# Side-chain replacements in a minibinder against a cytoplasmic protein

The target was a protein designated Cytoplasmic protein, possibly a single domain of it.

Target sequence: MESESAIPDYIAAHKHCKNHRTEIENSELCGCFYCLSIFPPNEIDDWCNDGATAVCKCSIDSIIGSASGYPITKEFLLLMKNNWFGNA

Starting minibinder sequence: QTFREFVLKNMPNISEDELEKAMFQGRSHMRMVERRMKDLGLSSKKEKIEVAEELAKEHPEQHYAILMVLRLKQ

Here is the predicted structure of the unmutated complex.
């Protein structure tokens, strides 16, 4: 696999963890790719970047929402974690 | 000196992919540090460095957190 244009979904999803308040508010589920928790958006009680970016209860701005179009599953979040933090 | 500048100074041949990871991990580490400082009512630079070192040991998955600790010691 030689192509830079073949970005894996779990890498492409990373842009959906910042400046994403509207996307989060339109999501049915959210997931954190650091602590691997999955929860509805109404459980999010911490925001940074002037309220634009969701922050997980684990302290990390690592939340993606289902409205991003990416699967909010433990398996997908683990792929993201392994990419951004090495190993799970 | 920003963390990005610190990383580039210490790792001038770092790839774009690894730099992106370092920036994310450094931000992640500092959020944990700031939260623990707040929870414990700490505010001094010495206390911040101690918390940062402790958290880097507790979270080895944040591989680049050591660079943030070193920057704080500057």
């Amino acid at each position: 696999m030689e192509s830079e244009s073949a970005i894996p979904d779990y890498i492409a999803a990373h842009k959906h963890c910042k400046n994403h308040r509207t996307e989060i508010e339109n999501s049915e589920l959210c997931g954190c790719f650091y602590c691997l928790s999955i929860f509805p958006p109404n459980e999010i009680d911490d925001w940074c970047n002037d309220g634009a970016t969701a922050v997980c209860k684990c302290s990390i701005d690592s939340i993606i929402g289902s409205a991003s179009g990416y699967p909010i599953t433990k398996e997908f979040l683990l792929l993201m974690k392994n990419n951004w933090f090495g190993n799970a | 000196q920003t963390f990005r500048e610190f990383v580039l100074k210490n790792m001038p041949n770092i790839s774009e992919d690894e730099l992106e990871k370092a920036m994310f991990q450094g931000r992640s580490h500092m959020r944990m540090v700031e939260r623990r400082m707040k929870d414990l009512g700490l505010s001094s630079k010495k206390e911040k460095i101690e918390v940062a070192e402790e958290l880097a040991k507790e979270h080895p998955e944040q591989h680049y957190a050591i660079l943030m600790v070193l920057r704080l010691k500057q």

All structures and binding outcomes described here were predicted by computation, and none was measured in an experiment.

## The binder loop beside target Tyr34

The first mutant carried Q62I. In the starting design, which served as the initial template, binder Gln62 lay in a loop, where it hydrogen-bonded to target Tyr34 and rested against target Phe85. The mutant was predicted to bind much more tightly. Ile62 gave up the hydrogen bond and made nonpolar contact with Tyr34, while binder Arg31 lost a contact and binder Arg35 a hydrogen bond, both with target Ser59. A branched hydrocarbon probably suited this aromatic patch better than an amide, which is costly to strip of water. The mutant became the template.

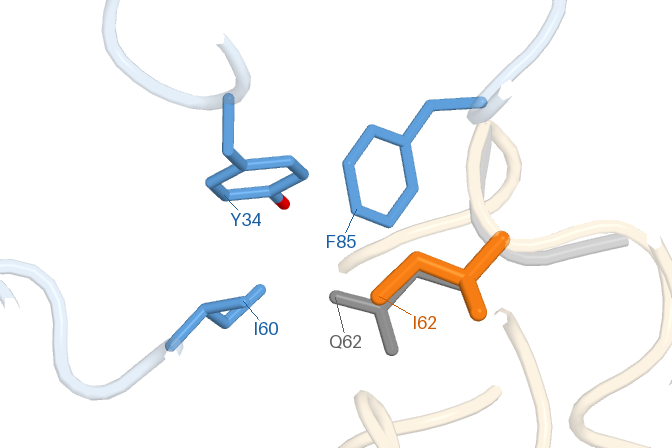
Q62I near target Tyr34, Ile60 and Phe85, with the old side chain in gray, the new one in orange and the target's residues in blue. Dashes in these pictures mark polar contacts in a single prediction; the text follows the consensus of the predictions, so the two can differ.

## Helix 2 and the target surface around Ile60 and Asp61

M32N altered helix 2 of the binder, where Met32 lay against target Tyr34 and Ile60. It ranked far lower than the template. The mutant could not be placed reliably on the target, so there were no new contacts to read. Asparagine is shorter and more polar than methionine, and it presumably could not cover the same hydrophobic surface.

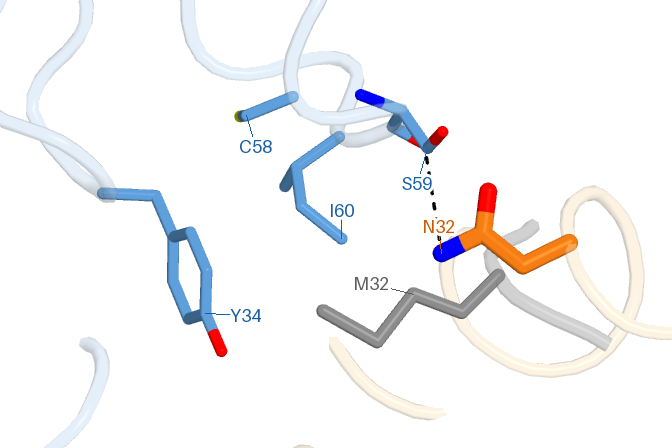
M32N with target Tyr34, Cys58, Ser59 and Ile60.

The neighbouring binder residue, Arg31, touched target Cys48 and formed a salt bridge with target Asp61. R31A cut it back to a methyl group, a replacement predicted to be severely damaging. No dependable model of the complex emerged. Alanine has neither the reach nor the charge of arginine, and the loss of either could have accounted for the result.

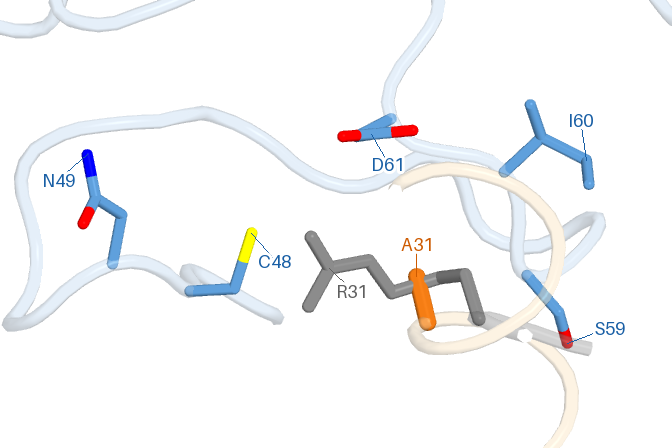
R31A beside target Cys48, Ser59 and Asp61.

R35I lay one turn further along the helix. In the template, binder Arg35 formed a salt bridge with target Asp46, hydrogen-bonded to the backbone of target Cys56 and Lys57, and touched target Ser59. The modelled interaction got weaker. Ile35 retained only the contact with Ser59. The likely cost was the missing polar bonds, since a hydrocarbon side chain can pair with neither a carboxylate nor a backbone carbonyl.

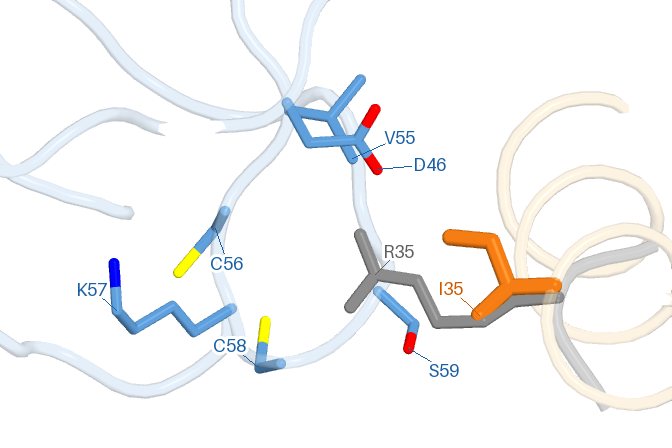
R35I with target Asp46, Cys56, Lys57 and Ser59.

R31E reversed the charge of the binder arginine that met target Cys48 and Asp61. Predicted binding was much weaker. Glu31 still reached Cys48, but the salt bridge was gone, and other contacts shifted: binder Ser28 left target Phe85 and hydrogen-bonded to Asp61, while binder Met32 exchanged target Tyr34 for Ser59. Touching Cys48 was apparently not enough, and placing a carboxylate near Asp61 may have added repulsion.

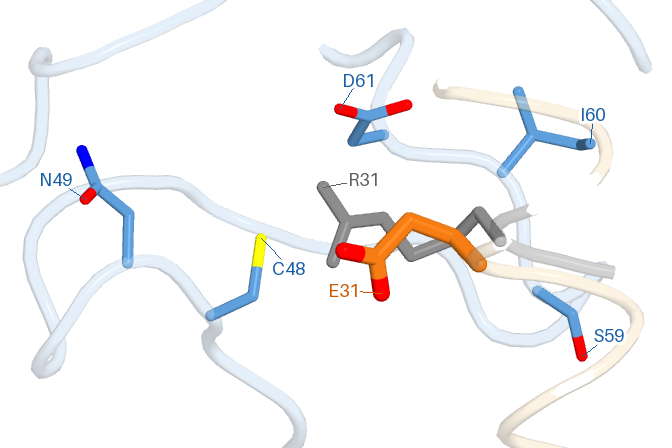
R31E near target Cys48, Ser59 and Asp61.

In F24L, leucine took the place of binder Phe24, a helix 2 residue whose ring sat among target His14, Phe33, Trp84 and Phe85. The replacement was predicted to be tolerated, with about the same rank, and the template kept Phe24. Leu24 stayed against Trp84 and Phe85 but no longer reached His14 or Phe33. This suggested that the phenyl ring had gained little from touching those residues.

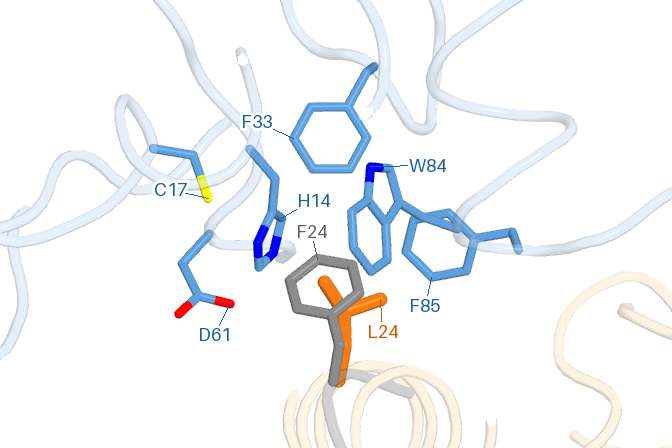
F24L among target His14, Phe33, Trp84 and Phe85.

R31Y put a large, neutral aromatic side chain where binder Arg31 had touched target Cys48 and paired with target Asp61. This mutant ranked far below the template. Tyr31 contacted both residues without forming a salt bridge, and binder Ser28 and Met32 shifted as they had with glutamate. Since alanine, glutamate and tyrosine all fared badly, the simplest inference was that the position needed a positive charge for Asp61, which bulk could not replace.

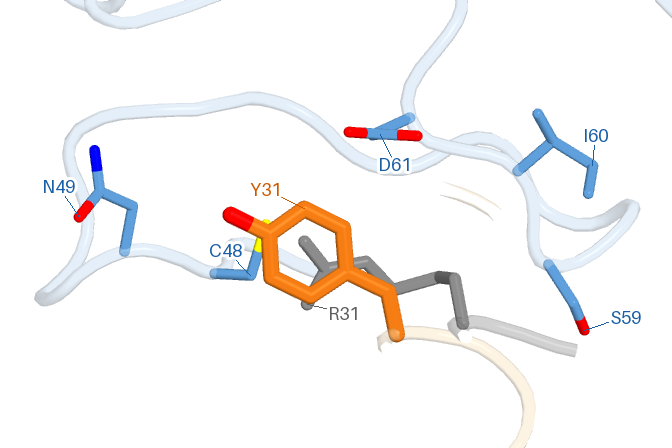
R31Y alongside target Cys48, Ser59 and Asp61.

S28R+E61Q combined a helix replacement with a loop replacement. Binder Ser28 had nestled against target Ile60 and Phe85, and binder Glu61 had both touched and hydrogen-bonded to target Tyr34. Together the replacements were predicted to be highly damaging, and the binder's position on the target became uncertain. Arginine may have been too large for the space that serine occupied, but neither replacement was tested alone, so the loss could not be assigned to one of them.

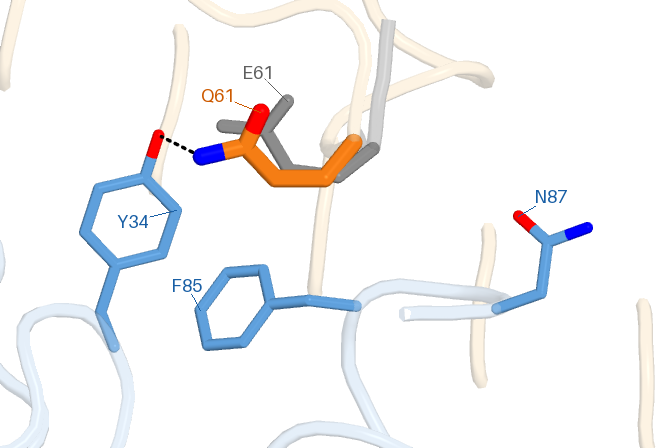
The E61Q replacement of S28R+E61Q, with target Tyr34, Phe85 and Asn87.

M32S introduced a small hydroxyl-bearing side chain where binder Met32 met target Tyr34 and Ile60. The modelled interaction became much weaker, and no trustworthy arrangement of the complex was found. Serine thus behaved like asparagine. Both results pointed to a need for a long nonpolar side chain, although they did not separate length from hydrophobicity.

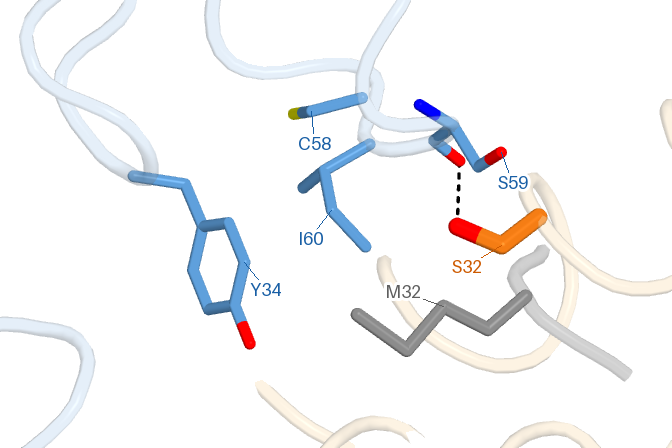
M32S next to target Tyr34, Ser59 and Ile60.

## Around target Trp84, Tyr34 and His14

Q25R changed binder Gln25, which hydrogen-bonded from helix 2 to the backbone of target Trp84. The mutant was predicted to bind far more weakly. Yet Arg25 kept that bond, added another to the backbone of target Asn83, and lay against target Trp84 and Phe85. The contacts did not explain the loss, and they showed that a busier interface need not rank higher.

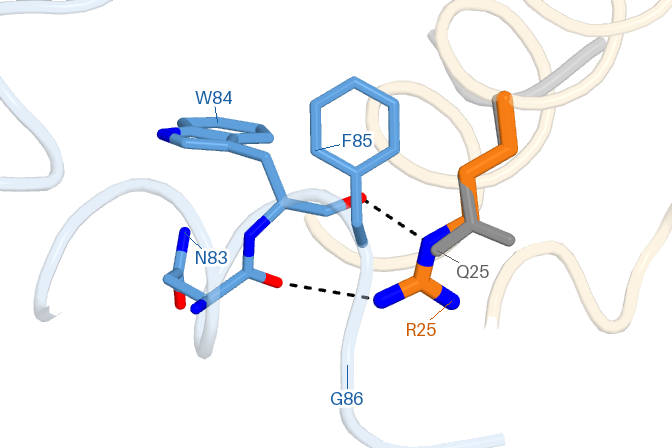
Q25R with target Asn83, Trp84, Phe85 and Gly86.

In the binder loop, H59D replaced His59, a hydrogen-bonding partner of target Tyr34. The rank fell steeply. Asp59 still bonded to Tyr34, but binder Glu61 abandoned that tyrosine for a salt bridge with target Lys81, and binder His63 gained a hydrogen bond to the backbone of target Gly86. A new negative charge close to Glu61 may have rearranged the loop at the expense of its hold on Tyr34.

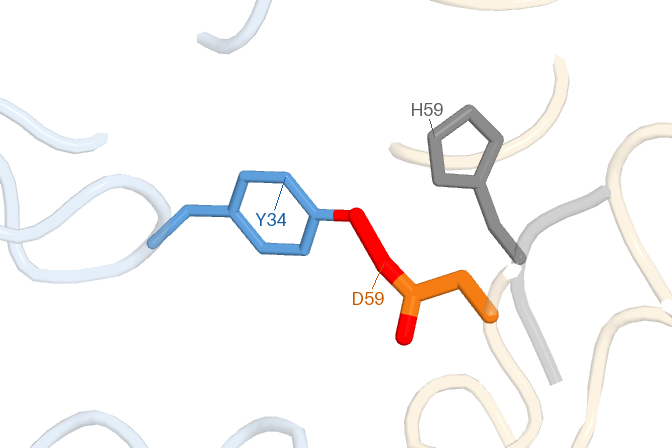
H59D and target Tyr34.

K21W placed an indole ring on helix 2, where binder Lys21 had lain along target Asn83 and Trp84. It was predicted to be strongly damaging. Trp21 hydrogen-bonded to the backbone of both residues and touched target Trp84 and Asn87, and binder His63 also reached Asn87. Nothing in these contacts accounted for the drop, although the added bulk or the lost positive charge could have contributed.

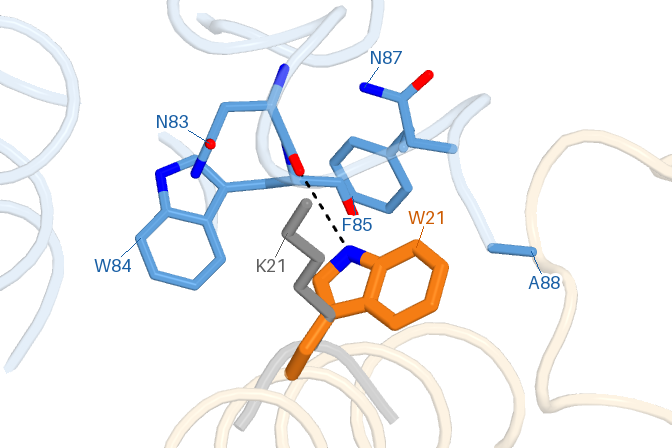
K21W beside target Asn83, Trp84 and Asn87.

E61H replaced binder Glu61, the loop residue that leaned on target Tyr34 and hydrogen-bonded to it. Predicted binding was essentially unchanged, and the replacement was not carried forward. His61 touched target Lys81 and Asn87 instead of Tyr34, while binder Arg31, Met32 and Arg35 gained interactions with target Ser59. Either these gains offset the loss, or the bond from Glu61 to Tyr34 was worth little. Its loss alone was therefore a doubtful explanation for H59D.

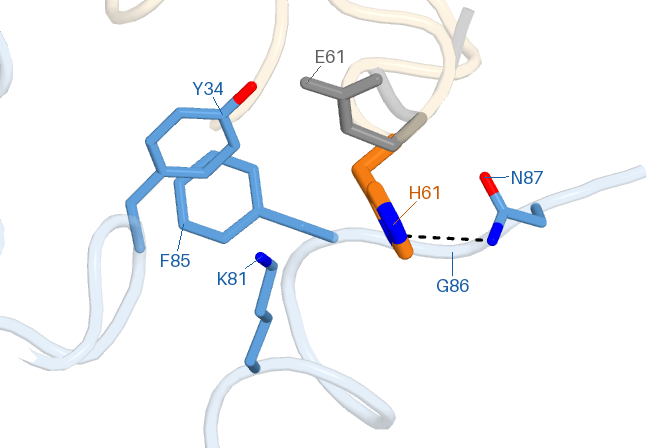
E61H with target Tyr34, Lys81 and Asn87.

F24H put a polar ring in place of binder Phe24, which had contacted target His14, Phe33, Trp84 and Phe85. The mutant was predicted to bind more tightly. His24 remained against Phe33 and Phe85 and formed hydrogen bonds with target His14 and Ser62. The site seemed to reward a ring that could also satisfy its polar edge, something neither phenylalanine nor leucine could do. The template now carried F24H+Q62I.

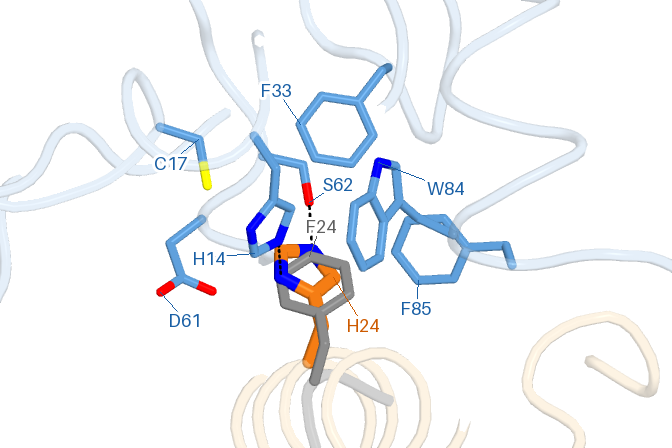
F24H among target His14, Phe33, Ser62, Trp84 and Phe85.

## Across helix 2, the loop and helix 4

H29F altered binder His29, a helix 2 residue with no persistent contact with the target. The mutant ranked much lower than the new template. Phe29 did not engage the target either, so the contacts offered no explanation. An indirect effect on the binder's own fold was one possibility.

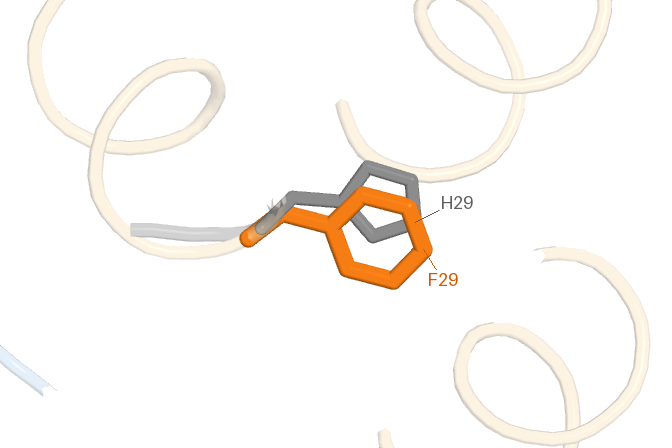
H29F on the binder, with no target residue near enough to be drawn.

K21F+I62M changed binder Lys21, which bordered target Asn83 and Trp84, and binder Ile62, which in this template touched target Tyr34 and Phe85. The modelled interaction got far weaker, and the mutant had no well-defined placement on the target. An aromatic residue at position 21 had already fared poorly in K21W, but flexible methionine might also have fitted less well than isoleucine. The two effects could not be separated.

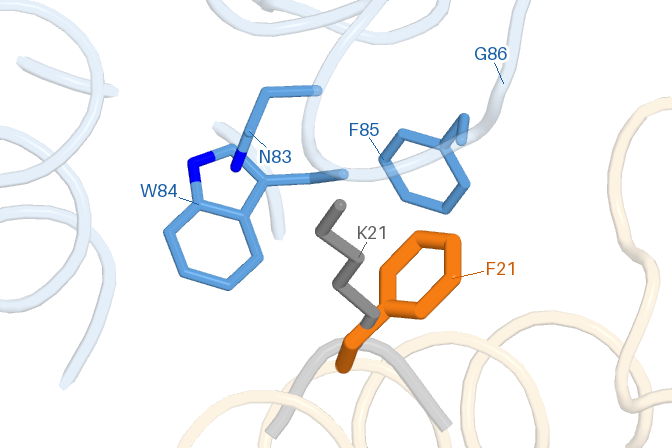
The K21F replacement of K21F+I62M, with target Asn83, Trp84 and Phe85.

E34D+H63I replaced binder Glu34 in helix 2 and binder His63 in helix 4, neither of which touched the target consistently. The pair was predicted to be advantageous. Asp34 still made no lasting contact, whereas Ile63 settled against target Gly86. Elsewhere, binder Glu20 came to touch and hydrogen-bond to target His14. Binder His24 traded its bond to target Ser62 for one to the backbone of target Asp61 and lost contact with target Phe85. The new contact at Gly86 or the adjustment around His14 may have helped, but neither replacement could be credited alone. Both joined the template.

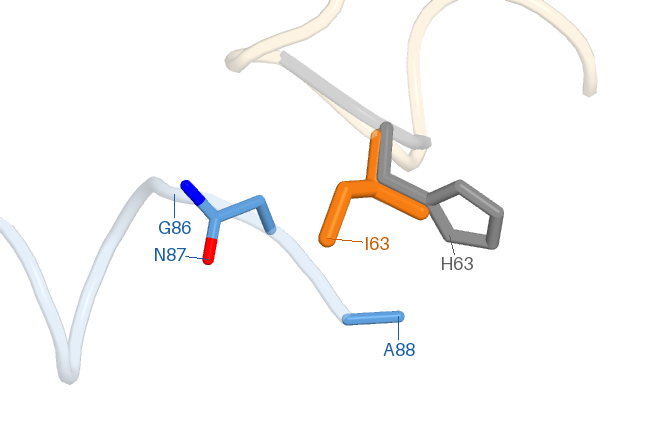
The H63I replacement of E34D+H63I, with target Gly86, Asn87 and Ala88.

M32N+M68Y altered binder Met32, still lying against target Tyr34 and Ile60, together with binder Met68, a helix 4 residue without a regular partner on the target. This mutant was predicted to bind much more weakly, and its complex could not be modelled with confidence. M32N alone had done the same to an earlier template, so it was probably sufficient here. The effect of M68Y remained unknown.

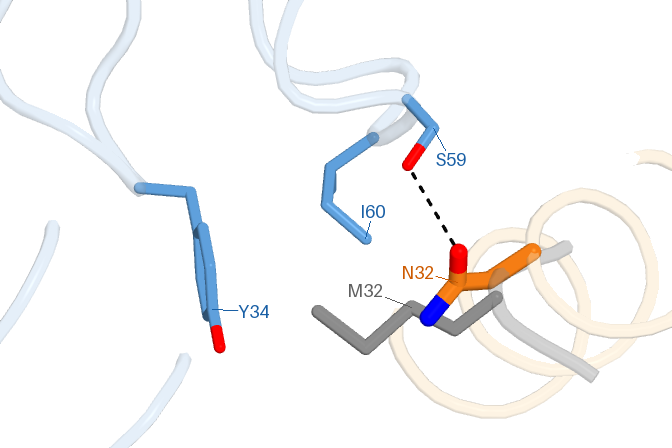
The M32N replacement of M32N+M68Y, with target Tyr34, Ser59 and Ile60.

## The interface as a whole

The best design was F24H+E34D+Q62I+H63I. It ranked far higher than the starting design, and its interface was predicted with confidence.

Final minibinder sequence: QTFREFVLKNMPNISEDELEKAMHQGRSHMRMVDRRMKDLGLSSKKEKIEVAEELAKEHPEIIYAILMVLRLKQ

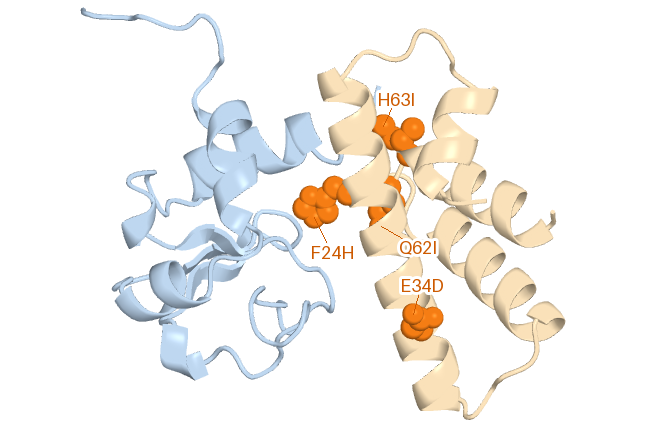
The whole final complex, with the target in pale blue, the binder in pale orange and the side chains that differ from the start as orange spheres.

The predictions favored a binder that used helix 2 and the loop before helix 4 to cover the target's hydrophobic residues Tyr34, Ile60 and Phe85. That surface was best served by a branched nonpolar side chain at binder position 62, the source of the largest gain, and a long nonpolar one at position 32. The small binder Ser28 lay against the same patch, although its role was never isolated.

Around this patch, the predictions favored matched polar partners: arginine at binder position 31 for target Asp61, arginine at 35 for the target backbone around Lys57, and histidine at 24 for hydrogen bonding to target His14. They also favored keeping binder Lys21 and Gln25 beside target Asn83 and Trp84, and binder His59 beside target Tyr34. Binder Asp34 and Ile63 were advantageous as a pair, while leucine at 24 and histidine at 61 were merely tolerated.

The replacements to avoid, by these predictions, were short polar residues at binder position 32, loss of the arginine at 31 or 35, tryptophan at 21, arginine at 25, aspartate at 59 and phenylalanine at 29. Several of these kept or even added contacts, so the chemical fit of a side chain appeared to matter more than how much of the target it touched.